Biochemist: How does a small protein grip an exposed strand edge, where backbone groups need hydrogen-bond partners and greasy side chains sit among charged ones? That is the problem posed by this site on the ATP synthase epsilon chain from the Parcubacteria group.

The target is: MKIHFEITTPERQFVKDEVDSVTAMTQVGELTILNNHIPLVVPVAPGEVRVKKDGEELYFAVAGGFLEVRRELKGEPHDTRATILADSAVRVEEIEEVEAEQARQRAKKAMEEYKTTDSEKFAEATAAFERALSQLHVARRRKARGQTGIQQE

The starting design, a 90-residue minibinder, is: GERRRKLAIVEAETPNAIIEAYAYESEEDPDEADFVILYKDKDGNPKKKASNFWVPIEDVTEESLKEKLEEFLKAIGDSDLKVKRFEKLQ

Predicted complex (target, then binder):
């Protein structure tokens, strides 16, 4: 059973799709929205919004805001709409790629710095570089597969 | 009691959590109930997880509410629900 899901920022509608569930962090804990969820409006803490669609999990980072749940039309299938009104939002796979690339660059700089001056720190930097490359490969493969049902405008 | 009339109490668990759930009369529609689910992790620093549903008033039954609990658990990645207590209040 699907719900209508969107993330809206002051600039635009960031995401609009039909999904199986949305989970967000509130001041009183983690709240999960499914079809037939009752109406509410609650603050959302800065952090991760988890979305499930057709057996896949997708993650969005929001800078805080509000979660609004409303009934579109009583008694109809898919009558639940969950809207996150956020100051800003980004898909986490995009963050993961950027962070992995930044970690790779920091590790490369550390390798250059310690190559001849500190063999223990050089080994640590080399290990960090290899981990960042692996993470970058995974992030790029996930991003390239795309989620056709999750639309980012 | 509560300010809203409580129609049912459900106590349940999984290997990972204790679940307390309550059905209340809807403030807006006498043919509906609000089913509130509260989930507490058994271990470590417990994080509360929750969801709320409207259900038809005739669905305030152990079988129907168990199905809603199972839908919630699937959405949060838990399973193996065991209902410990179901009490319908009049």
């Amino acid at each position: 059973m699907k719900i209508h899901f969107e993330i809206t920022t002051p600039e635009r509608q960031f995401v609009k799709d039909e999904v199986d569930s949305v989970t967000a962090m509130t001041q009183v804990g983690e709240l999960t929205i499914l079809n037939n969820h009752i109406p509410l409006v609650v603050p959302v803490a800065p952090g991760e919004v988890r979305v499930k669609k057709d057996g896949e999990e997708l993650y969005f980072a929001v800078a805080g805001g509000f979660l609004e749940v409303r009934r579109e039309l009583k008694g109809e299938p898919h009558d639940t709409r969950a809207t996150i009104l956020a100051d800003s939002a980004v898909r986490v796979e995009e963050i993961e790629e950027v962070e992995a690339e930044q970690a790779r660059q920091r590790a490369k700089k550390a390798m250059e710095e310690y190559k001849t001056t500190d063999s223990e720190k050089f080994a640590e930097a080399t290990a960090a570089f290899e981990r960042a490359l692996s993470q970058l490969h995974v992030a790029r493969r996930r991003k390239a597969r795309g989620q056709t049902g999750i639309q980012q405008e | 009691g509560e300010r809203r009339r409580k129609l049912a109490i459900v106590e349940a668990e999984t290997p990972n959590a204790i679940i307390e759930a309550y059905a209340y009369e809807s403030e807006e529609d006498p043919d509906e109930a609000d089913f509130v689910i509260l989930y507490k992790d058994k271990d470590g620093n417990p994080k509360k997880k929750a969801s709320n549903f409207w259900v038809p008033i005739e669905d305030v039954t152990e079988e129907s509410l168990k199905e809603k609990l199972e839908e919630f658990l699937k959405a949060i990645g838990d399973s193996d629900l065991k209902v410990k207590r179901f009490e319908k209040l009049q």

Structural biologist: The structures are computed, and so is every effect on binding, judged at the modelled interface with nothing measured. The binder lays its fourth strand along the target, and its residues 48 to 54 make backbone hydrogen bonds to target E30, T32, N36 and I38. Its first helix rests against target T32 and L34. To one side, binder E32 forms salt bridges with target R71 and K74, and binder D29 also pairs with that lysine.

Biochemist: In that fourth strand, binder F53 lies against target L34 and N36. What does F53L do?

Structural biologist: The mutant is a far poorer predicted binder than the starting design, and it cannot be placed reliably on the target. Leucine is still hydrophobic, so I infer that the site needs the broad, flat face of the ring.

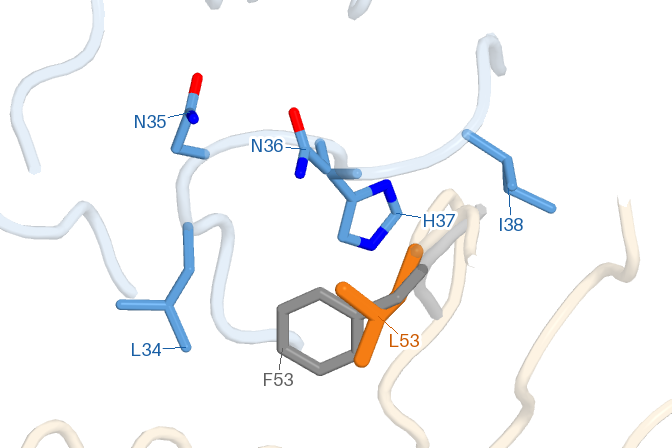
Binder F53L, laid onto the earlier pose near target L34 and N36, with the old side chain gray, the new one orange and target residues blue. Throughout, dashed lines are the polar contacts of just the one model drawn; the discussion ignores those that don't recur across predictions.

Biochemist: One of those neighbors, target N36, is polar. What about F53D?

Structural biologist: That is predicted to destabilize the complex severely, leaving no trustworthy arrangement. Aspartate gives up the ring's surface, and its charge would probably be costly to strip of water beside target L34.

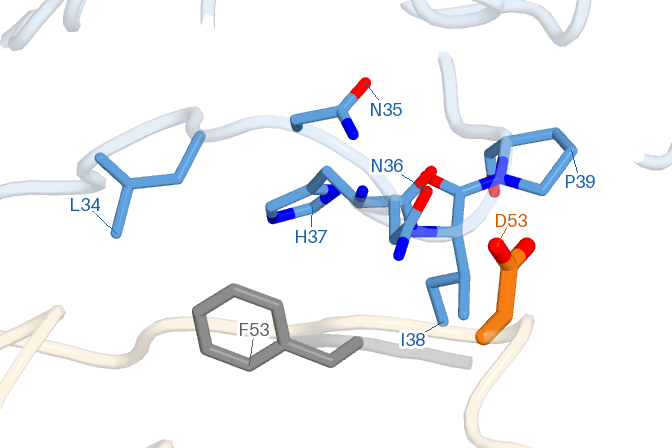
Binder F53D, laid onto the earlier pose beside target residues L34 through P39.

Biochemist: Binder K68, in the first helix, only grazes target N36. How does K68Y fare?

Structural biologist: It is a much poorer predicted binder, with no dependable docking. So faint a contact doesn't explain that, though a bulky ring might disturb how the helix sits.

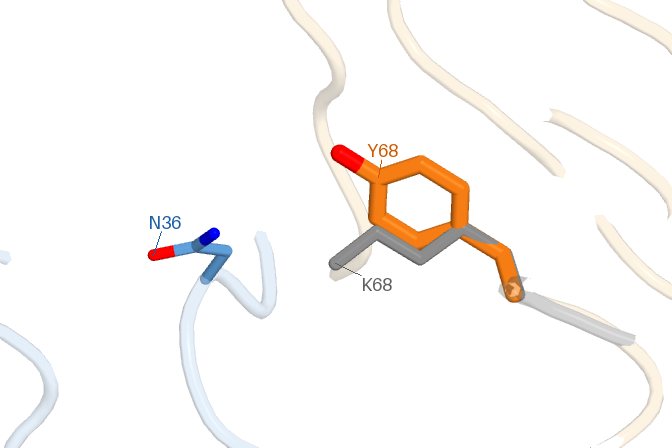
Binder K68Y, superimposed on the earlier pose near target N36.

Biochemist: Back in the fourth strand, binder K49 leans on target E30 and forms a salt bridge with it. And K49F?

Structural biologist: The substitution is predicted to destabilize the complex greatly, and the binder's position becomes uncertain. Phenylalanine generally suits a strand, but it is probably a bad partner for the carboxylate that lysine pairs with.

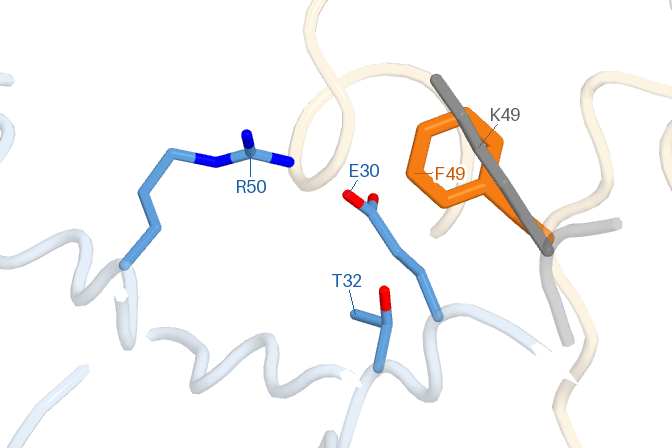
Binder K49F with target E30, T32 and R50.

Biochemist: Binder A75, in the first helix, touches target L34, and its backbone hydrogen-bonds to target K52. What happens with A75G?

Structural biologist: It makes a far poorer predicted binder, without a convincing placement. Glycine removes the methyl group and frees the backbone, so it may loosen this end of the helix. The contacts alone can't separate those effects.

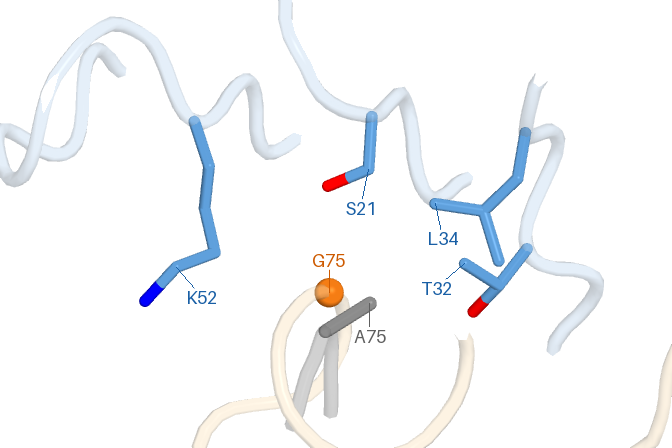
Binder A75G with target S21, T32, L34 and K52.

Biochemist: Suppose the ring against target L34 and N36 becomes isoleucine, in binder F53I.

Structural biologist: That mutant is a poorer predicted binder than the starting design. It docks differently, with I53 against target V90. Presumably a branched aliphatic group can't reproduce the ring's fit at the original site.

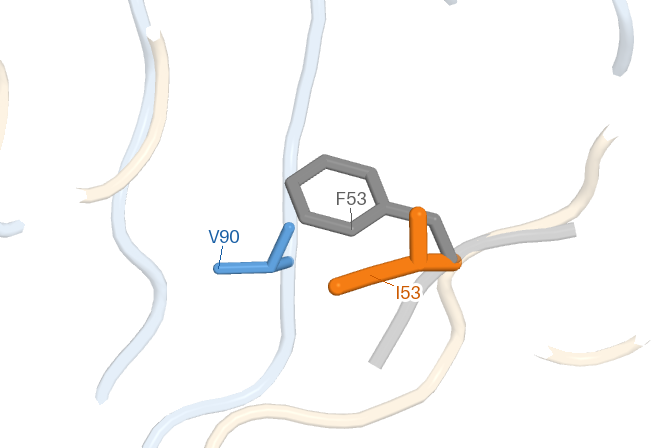
Binder F53I near target V90, with the old binder laid onto the new pose.

Biochemist: Next along the strand, binder W54 shares a backbone hydrogen bond with target N36 and rests on both N36 and R71. What does W54T give?

Structural biologist: A better predicted binder, which becomes the best design so far. T54 keeps the backbone bond and gains a hydrogen bond to target R71, although binder A75 loses its contacts with target L34 and K52. Threonine favors strands, and a small polar group may suit these polar neighbors better than a large indole.

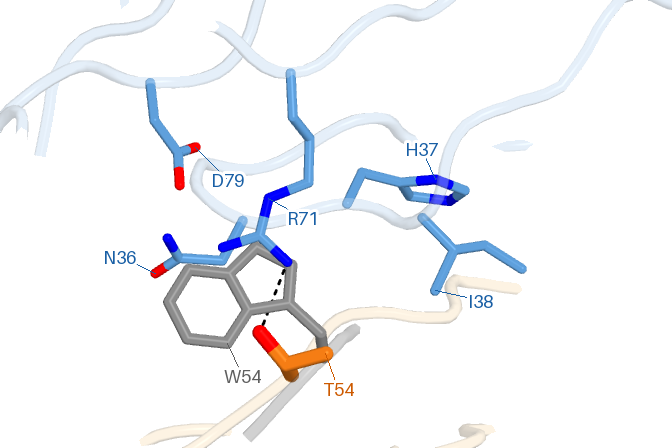
Binder W54T with target N36, H37, I38, R71 and D79.

Biochemist: With T54 carried forward, consider binder S51, a strand residue that hydrogen-bonds to the backbone of target T32. What about S51T?

Structural biologist: It is predicted to stabilize the complex further, so it is kept. T51 makes the same hydrogen bond, while binder K49 loses its salt bridge to target E30. No added contact accounts for the gain. My inference is that threonine's branching steadies the strand while preserving the hydroxyl.

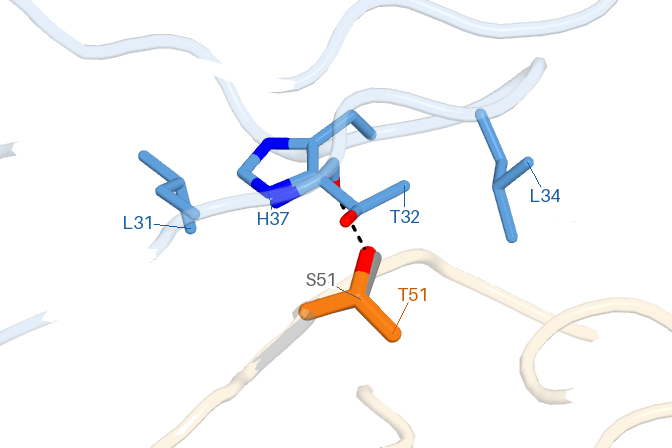
Binder S51T with target L31, T32, L34 and H37.

Biochemist: With both threonines present, binder F53 still lies on target L34 and N36. How does F53L behave here?

Structural biologist: Compared with the best design so far, it is a much poorer predicted binder, again with no reliable placement. The changes around it apparently don't relieve the need for the ring.

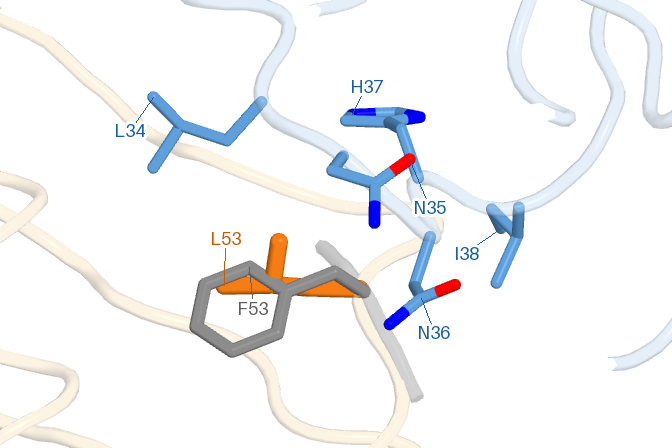
Binder F53L in the design carrying T51 and T54, laid onto the earlier pose near target L34 and N36.

Biochemist: Binder E71, on the first helix, just brushes target L34. What comes of E71L?

Structural biologist: A large destabilization of the complex is predicted, and no clear binding geometry emerges. That marginal contact offers little explanation. Glutamate may help keep this part of the helix solvated and properly oriented.

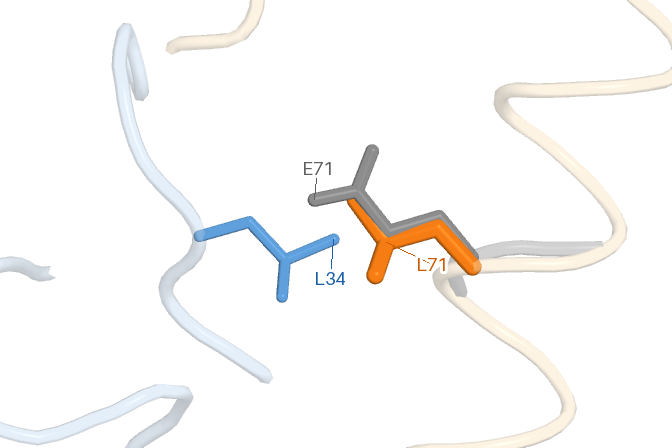
Binder E71L, superimposed on the earlier pose near target L34.

Biochemist: Its neighbor, binder F72, sits against target T32. And F72N?

Structural biologist: This mutant is a far poorer predicted binder, and its docking is unresolved. A small amide probably can't replace the ring as a cover for target T32, whose backbone takes part in the strand pairing. Asparagine is also less comfortable in a helix.

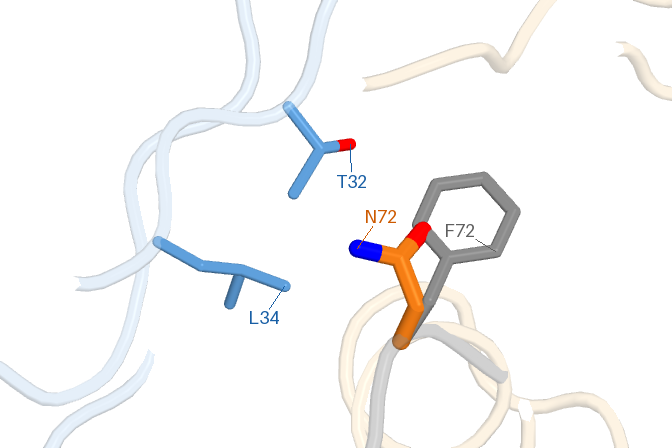
Binder F72N, laid onto the earlier pose beside target T32 and L34.

Biochemist: Binder K48, in the loop before the fourth strand, bonds backbone to backbone with target E30. What does K48M do?

Structural biologist: It is predicted to destabilize the complex strongly. The binder adopts another pose, with M48 against target L31, I33 and L40. The original bond needs no particular side chain, so losing lysine may matter less than adding a flexible, greasy group that favors a competing arrangement.

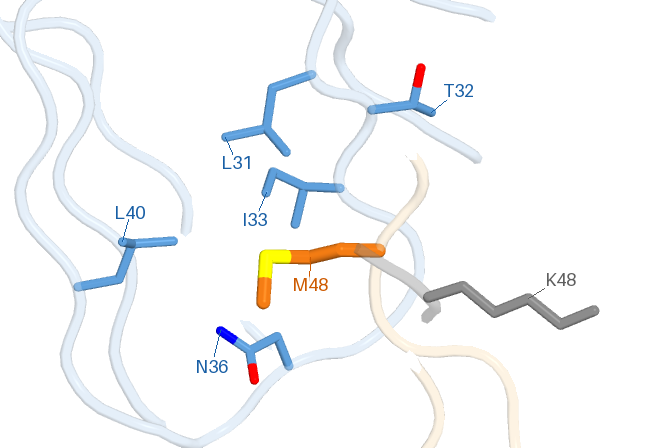
Binder K48M near target L31, I33 and L40, with the old binder laid onto the new pose.

Biochemist: Within the strand, binder A50 pairs its backbone with target E30 and T32. How about A50M?

Structural biologist: That is a better predicted binder, and M50 joins the two threonines in the best design so far. The backbone pairing stays, and the longer side chain reaches target V28, G29 and L31. It likely buries nonpolar surface that alanine is too short to cover, reinforcing the existing alignment.

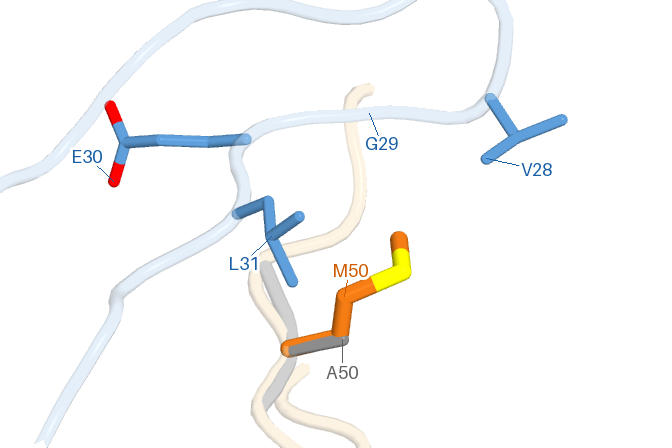
Binder A50M with target V28, G29, E30 and L31.

Biochemist: Binder D29, in a loop, has that salt bridge to target K74. What follows from D29Y?

Structural biologist: Predicted binding is essentially unchanged, so D29 stays. The tyrosine settles against target P39 and R71, but the original salt bridge goes, as does the one from binder E32 to target K74. New packing seems roughly to offset lost charge pairing.

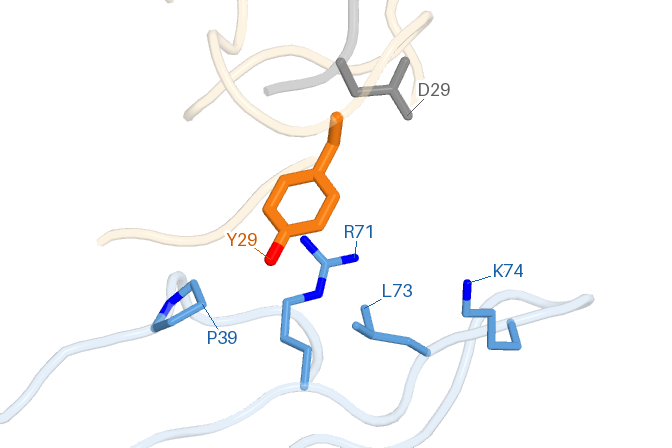
Binder D29Y with target P39, R71, L73 and K74.

Biochemist: In the fourth strand, binder N52 uses its backbone to hydrogen-bond with target H37 and I38, and it also nestles against I38. What about N52G?

Structural biologist: The complex is predicted to be about as stable as before, and the substitution isn't kept. G52 retains only the bond to target H37. Binder E32 also loses its bridge to target K74, binder F53 its contact with target N36, and binder T54 its bond to target R71. In exchange, binder D34 meets target I38, and binder A75 regains target L34 and K52. The interface appears to compensate by resettling.

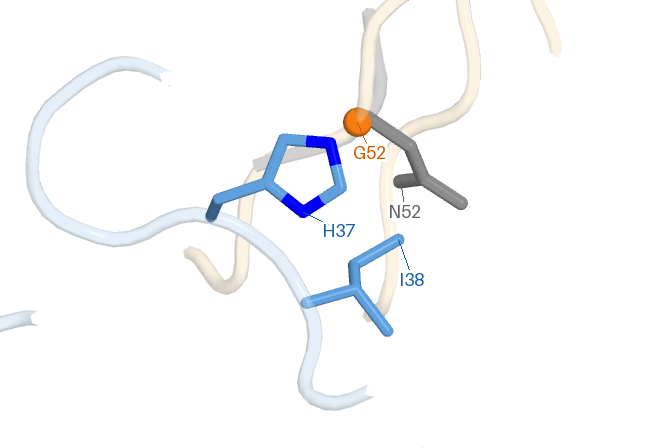
Binder N52G with target H37 and I38.

Biochemist: In the design with M50, T51 and T54, binder F53 contacts target L34 and N36 as before. What does F53I do there?

Structural biologist: It gives a far poorer predicted binder. The pose changes, leaving I53 only skimming target V28. That again suggests that hydrophobicity without the ring's shape is insufficient.

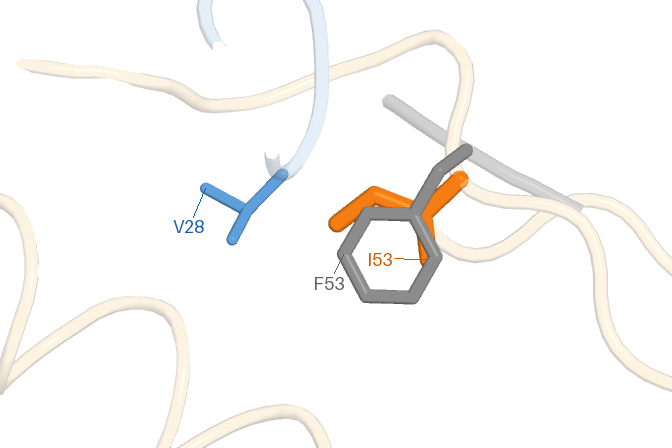
Binder F53I near target V28, with the old binder superimposed on the new pose.

Biochemist: Return to binder K48 and its backbone bond with target E30. What happens with K48P?

Structural biologist: It is neither a better nor a poorer predicted binder, so K48 remains. P48 preserves the bond, presumably through its carbonyl, since proline has no amide hydrogen. Binder M50 gains contact with target E30, while binder E32 loses its bridge to target K74. The positive charge at position 48 therefore looks dispensable.

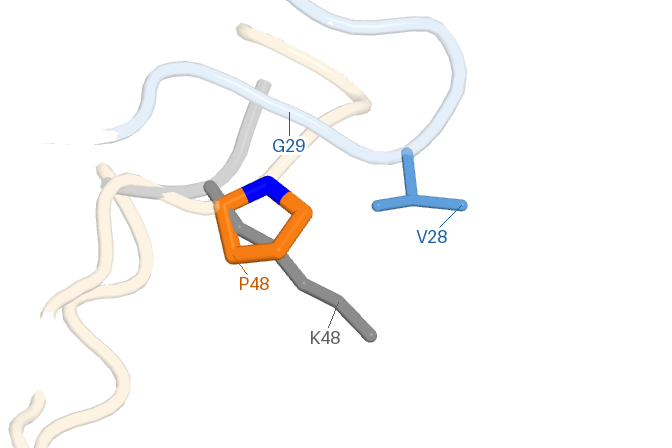
Binder K48P with target V28 and G29.

Biochemist: Which design comes out best overall?

Structural biologist: The one combining A50M, S51T and W54T. It is a far better predicted binder than the start, and its interface is modelled with confidence. Alongside the paired strand, binder K47 touches target M25, and the backbone of binder K74 hydrogen-bonds to target K52.

Its sequence is: GERRRKLAIVEAETPNAIIEAYAYESEEDPDEADFVILYKDKDGNPKKKMTNFTVPIEDVTEESLKEKLEEFLKAIGDSDLKVKRFEKLQ

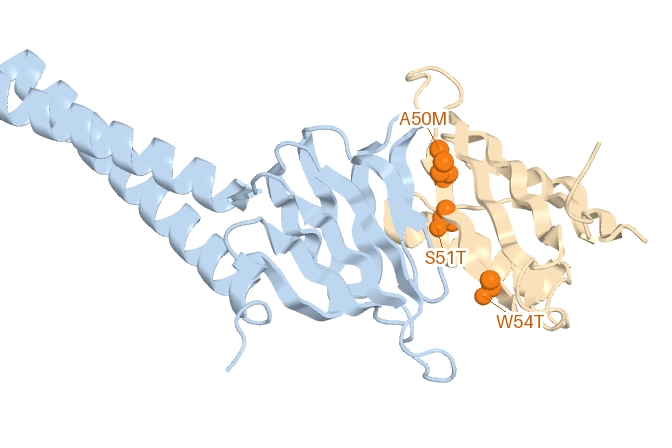
The whole final complex, with the target pale blue, the binder pale orange and the side chains from A50M, S51T and W54T as orange spheres.

Biochemist: So what does this target want from a binder?

Structural biologist: The predictions favor a strand whose backbone pairs with target E30, T32, N36 and I38, with each side chain matched to its surroundings. On the binder, that means methionine at 50 to reach the patch around target V28 and L31, and threonines at 51 and 54 to hydrogen-bond with the target's T32 backbone and with its R71. They favor phenylalanine at binder 53, against target L34 and N36, and at binder 72, against target T32. Binder positions 29, 48 and 52 tolerate tyrosine, proline and glycine respectively, without gain.

They disfavor aliphatic or acidic replacements at binder 53, phenylalanine in place of lysine at 49, and, in the helix, asparagine at 72 or glycine at 75. Nor is extra hydrophobic surface helpful everywhere: methionine at 48, tyrosine at 68 and leucine at 71 all sharply weaken predicted binding. It is favored where it extends from the paired strand onto a neighboring nonpolar patch and leaves the backbone hydrogen bonds intact.